# Substitutions in an antibody Fv against a Rhodobacterales tail fiber protein

The surface covered by this antibody Fv was mostly one side of a helix near the end of the target sequence, together with a short neighbouring loop. The target, a tail fiber domain-containing protein from Rhodobacterales, presented many charged side chains and glutamines there. All structures and binding effects described here were predicted by computation, and none was measured.

Target sequence: MRAKLLTVDGSGSGIDADLLDGSHASAFALLSGATFSGVVTAPNFVSSSDARLKSDIAPIADALAKVQALTGVTFTMAGSDARQMGLIAQEVQSVAPEAVVEAEGILRLAYGNLVGLLVEAIKDLAQEVDQLKRSAP

Starting Fv: VH: QVQLVQSGAEVKKPGASVKVSCKASGYIFTKHPMNWVRQAPGQGLEWMGEIYPARDRIYYDEKFQGRVTMTRDTSISTAYMELSRLRSDDTAVYYCARETRSPYEGFDYWGQGTTVTVSS VL: DIQMTQSPSFLSASVGDRVTITCRASQSVDSSLAWYQQKPEKAPKRLIYKASNLDSGVPSRFSGSGSGTEFTLTISSLQPEDFATYYCQQNDRLPITFGQGTKLEIK

Backbone model:
Amino acid sequence: MRAKLLTVDGSGSGIDADLLDGSHASAFALLSGATFSGVVTAPNFVSSSDARLKSDIAPIADALAKVQALTGVTFTMAGSDARQMGLIAQEVQSVAPEAVVEAEGILRLAYGNLVGLLVEAIKDLAQEVDQLKRSAP
Amino acid sequence: QVQLVQSGAEVKKPGASVKVSCKASGYIFTKHPMNWVRQAPGQGLEWMGEIYPARDRIYYDEKFQGRVTMTRDTSISTAYMELSRLRSDDTAVYYCARETRSPYEGFDYWGQGTTVTVSS
Amino acid sequence: DIQMTQSPSFLSASVGDRVTITCRASQSVDSSLAWYQQKPEKAPKRLIYKASNLDSGVPSRFSGSGSGTEFTLTISSLQPEDFATYYCQQNDRLPITFGQGTKLEIK
């Protein structure tokens, strides 16, 4: 029995290994995606951003007002005494749902997505500052 | 394509008011200041004021202070200029003109103009 | 207020001529000057912004120069479609002001 399984075992056979080097599949991240319970550290995280991969591209409207509706906060996470800094997902959802992901009943933030909002908000603010300077006596 | 479409020609009597509309399309209306410029027959260009639609912030040229009102409706991307207590020397073509997002670059798109004639 | 003075007010020239229009500001406007072309019964069209930058779709025979208080618009070889009225505009500070215009006609 064992020798016959070894001769037919392969991709698409329907017979899969329980372990890889003594670890169950739950110990590995799939290339199709994973959810981590701990901190992920890397020298960089690089996202696909080529214009050819995007459609229906439009500038973010009302960016400064959207940013002004958010509160930068410090907090601690449950089970930790370390102070952290960030945003409240429910507030972000109300103005920038494109940066919010719901999984397992919890709202999560794609903090990197907010860069687009911040770029447009800074440009809106810079425009207002320059206009005020131009109107000053 | 950026386009500014103004309301039609108006004939008014002295003492009346006129309100000219300028409907914007092809860009995000609140990202650009809107300016109003007039031109009397055979004369040069005269700046009247500007409105920044995002903040409803307005500056009027001193010559028109007290007679001009600039407003906007962001839900329909439309700017308005109202001139009250009209005189015969207010006869002119009135233009709306979009200011660039970068300051100091002037007006990159203009409406077709609205002729206002003030005659007794 | 910054006063803008154009010279000449009127210019007669032939196709192929080189033409220069001058604009002077009563105070420095740095490089915050635009040039507009206006044909009869049409809205103005921006040609030059920030003193020397050619707007998109404007022929390369048009050029602008200057800073501070003195600016020029140059057309290197006049074409029939260039006969129009030209305005300078300062946009360094409010109120925005225009030159009185230069009417360019066929000789």

HC and LC mark the binder's heavy and light chains, and residues without a prefix belong to the target. Numbering is sequential along each chain and follows no antibody scheme.

At the start, HC Ile28 rested on Pro59 and Ala61 in the loop. HC Lys31 and HC Arg101 formed salt bridges with Glu120 and Asp124, and HC Arg55 paired with Glu128. Further along the helix the charges reversed, with HC Glu50 and HC Glu99 engaging Arg134. A script chose the substitutions, and each variant was built on and compared with the best design so far, the incumbent.

## HC K31R and LC L94W

HC K31R in CDR-H1 with LC L94W in CDR-L3 was predicted to be severely damaging. HC Lys31 had hydrogen-bonded to the Ile60 backbone while pairing with the helix acids, and LC Leu94 had lain against Ser135. Both replacements were bulkier, so crowding was plausible, but the variant could not be placed reliably on the target and the cause remained unclear.

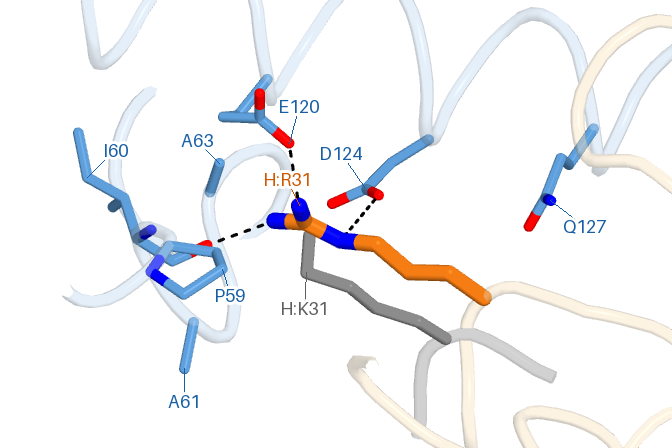
HC K31R near Ile60, Glu120, Asp124 and Gln127, with the old side chain in gray, the new one in orange and target residues in blue. Here and below, any dashes link polar atoms that lie close in one sampled model; a bond that most other predictions lack is treated as absent in the text.

## LC R93K and LC L94N

The adjacent CDR-L3 substitutions LC R93K and LC L94N gave a better predicted binder, which became the incumbent. LC Arg93 had only grazed Arg134, whereas the lysine lay against it and hydrogen-bonded to the backbone of Lys133 and Ala136. LC Asn94 exchanged the leucine's packing on Ser135 for hydrogen bonds to Arg134 and Ser135, with a backbone-to-backbone bond to Arg134 as well. The end of a helix leaves carbonyls unpaired, which probably suited these donors.

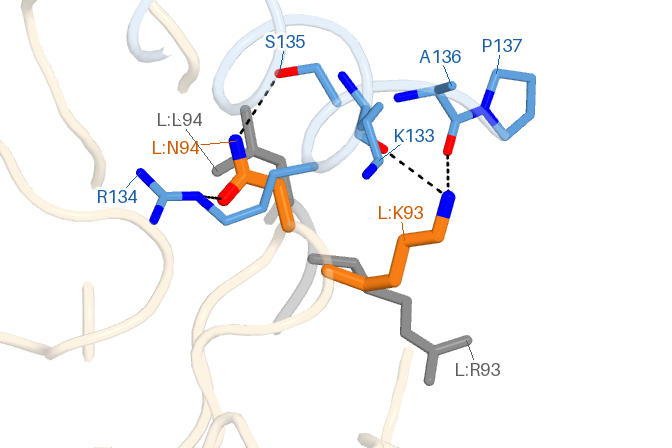
LC L94N and LC R93K beside Lys133, Arg134, Ser135 and Ala136.

## HC P103N and LC N91Q

HC P103N in CDR-H3 and LC N91Q in CDR-L3 were predicted to be tolerated, without benefit, and were not kept. HC Asn103 retained the proline's packing against Asp130 and added hydrogen bonds to that residue's backbone and to Arg134. The longer LC Gln91 settled against Arg134. The new bonds may only have repaid the cost of stripping water from the amides.

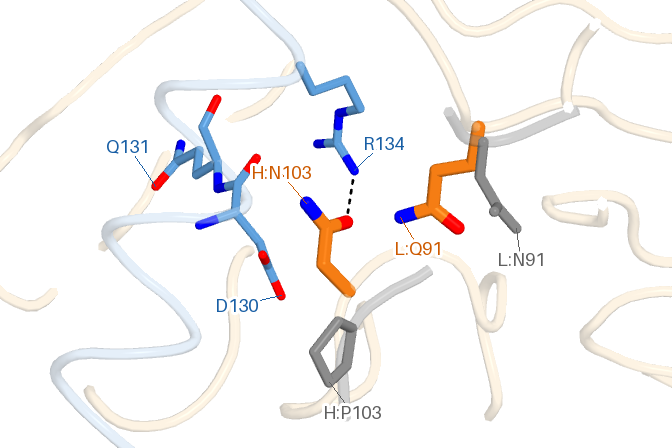
HC P103N and LC N91Q with Asp130, Gln131 and Arg134.

## HC R101N, HC Y104L and LC N91Y

Predicted affinity was lower with HC R101N and HC Y104L in CDR-H3 plus LC N91Y. The short, neutral HC Asn101 gave up the salt bridges to Glu120 and Asp124. HC Leu104 still covered Asp130 and Arg134, and the LC Tyr91 backbone bonded to Arg134, but LC Asn94 lost its side-chain bonds to Arg134 and Ser135. Losses at either end of the site could have been responsible.

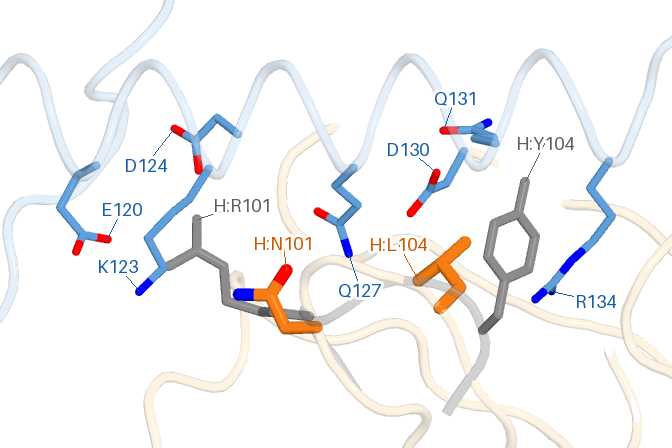
HC Y104L and HC R101N along the helix from Glu120 to Arg134.

## HC I28W, HC H32Q and HC R101D

Combining HC I28W and HC H32Q in CDR-H1 with HC R101D was predicted to be harmful. HC Trp28 spread over Ala58 and Pro59, while HC Gln32 lost the histidine's marginal contact with Gln127. HC Asp101 made no lasting contact at all. An acid was probably unwelcome where arginine had paired with Glu120 and Asp124, although this variant did not isolate that effect.

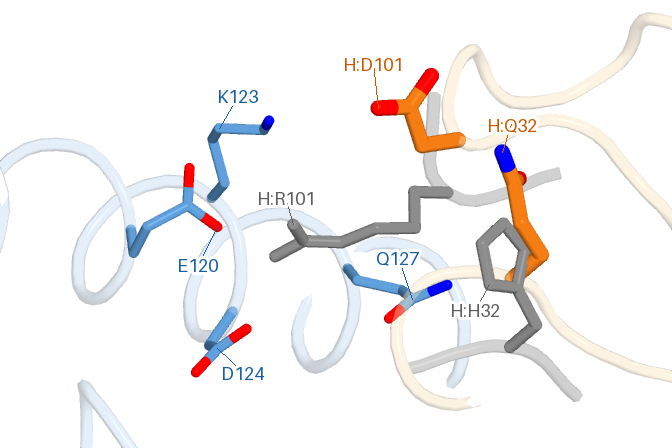
HC R101D and HC H32Q near Glu120, Lys123, Asp124 and Gln127.

## HC Y52F and HC A54R

In CDR-H2, HC Y52F with HC A54R was predicted to be advantageous, and both were carried forward. HC Phe52 sat against Gln127 as the tyrosine had. HC Ala54 had made no consistent contact, but arginine lay along Asp124 and Glu128, hydrogen-bonded to Gln127 and formed a salt bridge with Glu128. Nearby, HC Glu99 gained a bond to Gln131. A long cation over this acidic stretch seemed the likelier contributor, but neither substitution was tried alone.

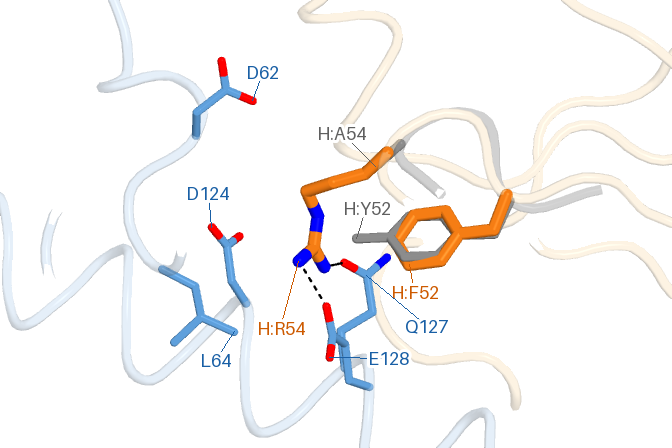
HC A54R and HC Y52F with Asp124, Gln127 and Glu128.

## HC R57K, HC Y104F and LC L94 position: N94I

HC R57K in CDR-H2, HC Y104F and LC N94I made a far poorer predicted binder, with no dependable model of the complex. In the incumbent, HC Arg57 only brushed the target, HC Tyr104 bonded to the Asp130 backbone, and LC Asn94 bonded to Arg134 and Ser135. Phenylalanine and isoleucine side chains cannot make such bonds, which may explain the loss.

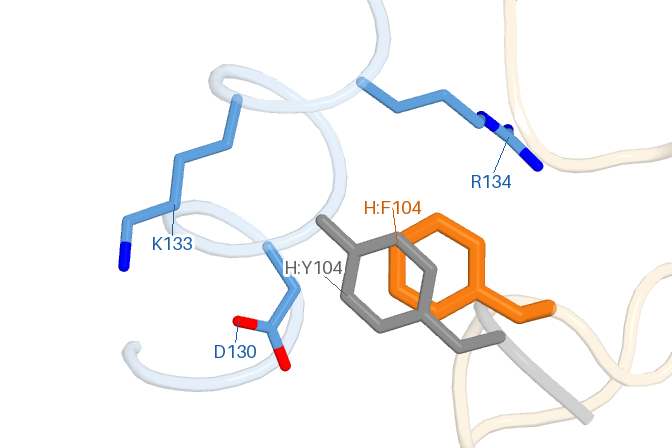
HC Y104F beside Asp130, Lys133 and Arg134.

## HC P33I and LC D55Q

With HC P33I in CDR-H1 and LC D55Q in CDR-L2, predicted affinity was lower. HC Ile33 packed against Gln131, which the proline had scarcely reached. Gln131 switched its hydrogen bond from HC Glu99 to HC Glu50 and lost contact with HC Pro103. LC position 55 had no persistent target contact in either form. These mixed changes did not clearly explain the result.

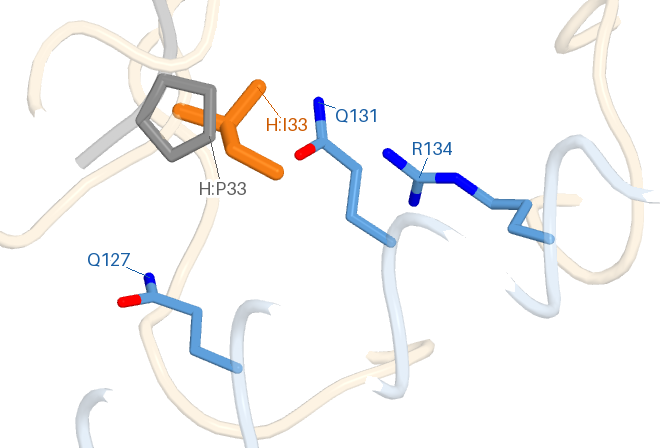
HC P33I with Gln127, Gln131 and Arg134.

## HC F52M and HC R57L

The CDR-H2 pair HC F52M and HC R57L was predicted to be damaging. Methionine extended the packing from Gln127 to Gln131, but HC Leu57 lost even the arginine's light contacts, and HC Tyr104 lost its bond to the Asp130 backbone. Removing a positive charge near an acidic surface may also have mattered.

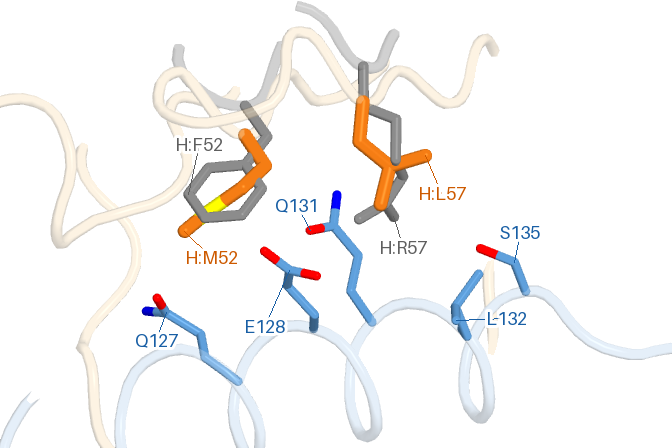
HC F52M and HC R57L near Gln127, Glu128, Gln131, Leu132 and Ser135.

## HC P53I and HC R101Y

HC P53I in CDR-H2 with HC R101Y was predicted to be harmless but no improvement, so the incumbent stayed. HC position 53 remained away from the interface. HC Tyr101 gave up the salt bridges, yet hydrogen-bonded to Asp124 and lay against Lys123 and Gln127. It also removed a positive charge from beside Lys123, and these gains may have offset the loss.

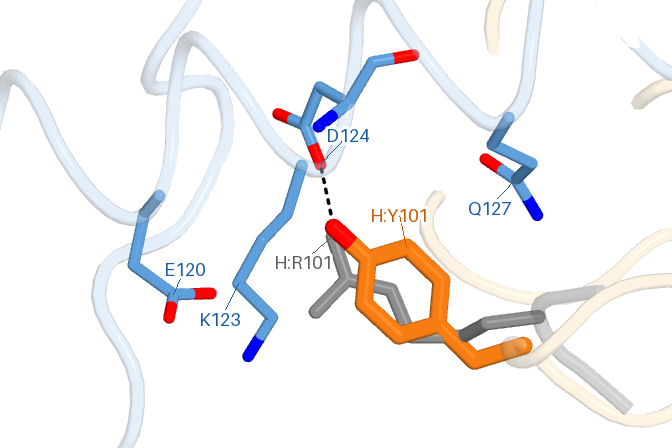
HC R101Y with Glu120, Lys123, Asp124 and Gln127.

## HC P33I, HC F52M and HC P103I

Together, HC P33I, HC F52M and HC P103I were predicted to be helpful, and this variant became the incumbent. The new side chains, one from each heavy-chain CDR, all packed against Gln131. HC Met52 also covered Gln127 and Glu128, while HC Ile103 kept the proline's partners. HC Arg57 gained a salt bridge to Glu128 and contact with Leu132, although HC Lys31 let go of Asp124.

HC P33I and HC F52M had each appeared in a poorer predicted binder. They may have needed each other or HC Ile103 to fit around Gln131, or their earlier companions may have been at fault.

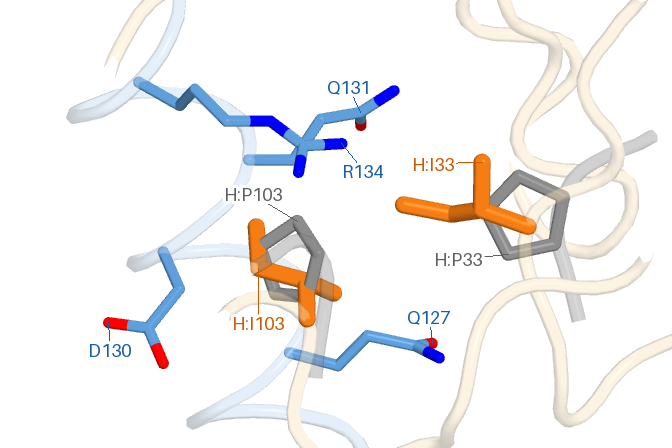
HC P103I and HC P33I with Gln127, Asp130, Gln131 and Arg134.

## HC R57K, HC R101I and LC D92A

HC R57K and HC R101I with LC D92A in CDR-L3 gave a poorer predicted binder. HC Lys57 kept the charge but lost the Glu128 salt bridge and only skimmed Gln131 and Leu132. HC Ile101 made a backbone bond to Gln127 but offered nothing to Glu120 or Asp124. LC position 92 remained marginal, so the lost ion pairs were the likelier cause.

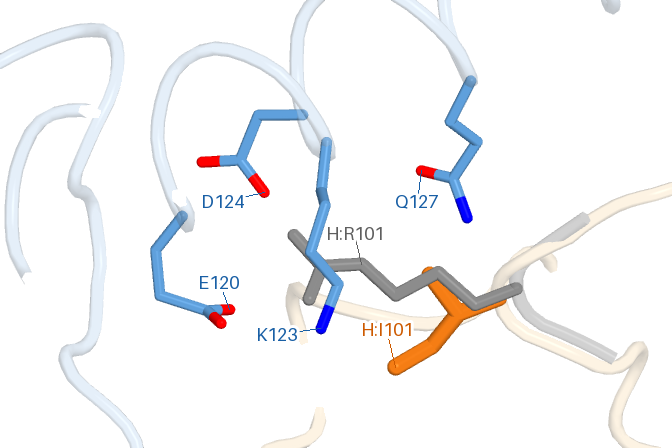
HC R101I near Glu120, Lys123, Asp124 and Gln127.

## HC R57K, HC R101I and LC K93Q

When HC R57K and HC R101I came with LC K93Q, predicted affinity was again lower. The same heavy-chain salt bridges disappeared, and LC Gln93 lost the lysine's bond to the Lys133 backbone. The repeat cast suspicion on the shared heavy-chain pair without separating its members.

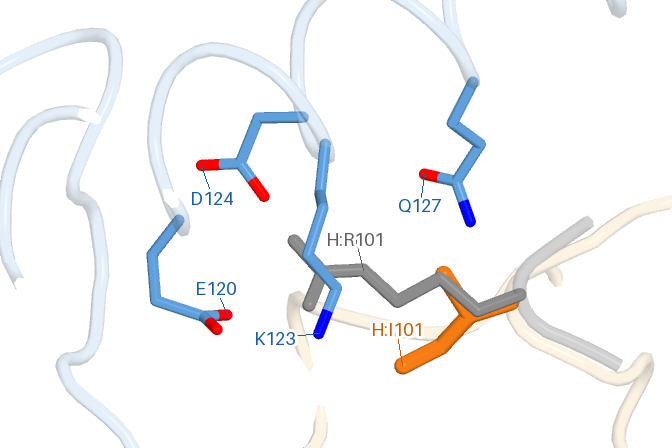
HC R101I in this variant, with Glu120, Lys123, Asp124 and Gln127.

## HC I28Y and HC K31L

HC I28Y with HC K31L in CDR-H1 was predicted to be harmful. HC Tyr28 kept Pro59 and exchanged Ala61 for Ala58. HC Leu31 also leaned on Pro59, but could neither bond to the Ile60 backbone nor pair with Glu120. Extra packing apparently did not replace the lysine's link between the target's loop and helix.

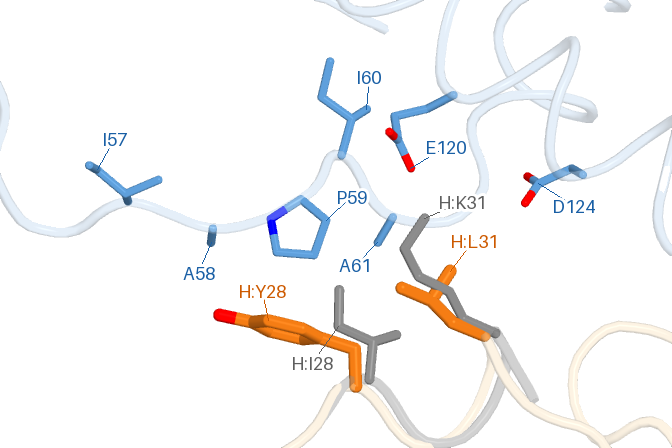
HC K31L and HC I28Y by the Ile57 to Ala61 segment, Glu120 and Asp124.

## The resulting design

The best design carried HC P33I, HC Y52M (by way of phenylalanine), HC A54R, HC P103I, LC R93K and LC L94N. It was a far better predicted binder than the start, although its interface was modelled with only moderate confidence.

Final Fv: VH: QVQLVQSGAEVKKPGASVKVSCKASGYIFTKHIMNWVRQAPGQGLEWMGEIMPRRDRIYYDEKFQGRVTMTRDTSISTAYMELSRLRSDDTAVYYCARETRSIYEGFDYWGQGTTVTVSS VL: DIQMTQSPSFLSASVGDRVTITCRASQSVDSSLAWYQQKPEKAPKRLIYKASNLDSGVPSRFSGSGSGTEFTLTISSLQPEDFATYYCQQNDKNPITFGQGTKLEIK

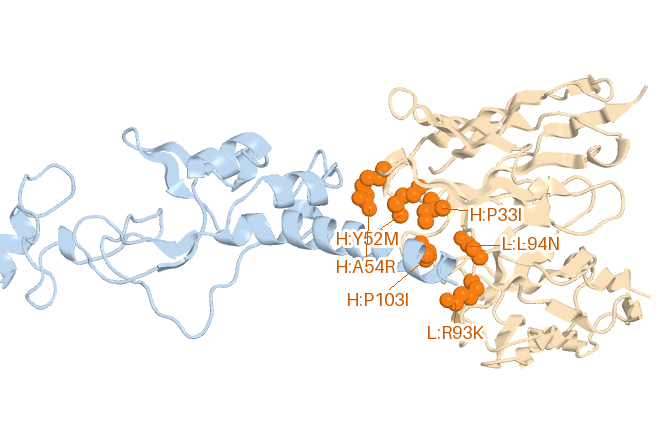
The whole final complex, with the target in pale blue, the binder in pale orange and side chains that differ from the start as orange spheres.

## What the predictions favored

Because substitutions always came in groups, the preferences at single positions are inferences. Over Glu120, Asp124 and Glu128, the predictions favored long cations: lysine at HC 31 and arginine at HC 54, 55, 57 and 101. Tyrosine, which still bonded to Asp124, appeared acceptable at HC 101. Around Gln131, they favored hydrophobic side chains at HC 33, 52 and 103 in combination.

At the end of the helix, the favored design kept HC Glu50 and HC Glu99 paired with Arg134 and HC Tyr104 against Asp130, and supplied hydrogen bonds from LC Lys93 and LC Asn94. The predictions argued against variants with asparagine, aspartate or isoleucine at HC 101, a hydrophobic side chain at LC 94, or replacements of HC Lys31, HC Arg57 or HC Tyr104, even ones that looked conservative.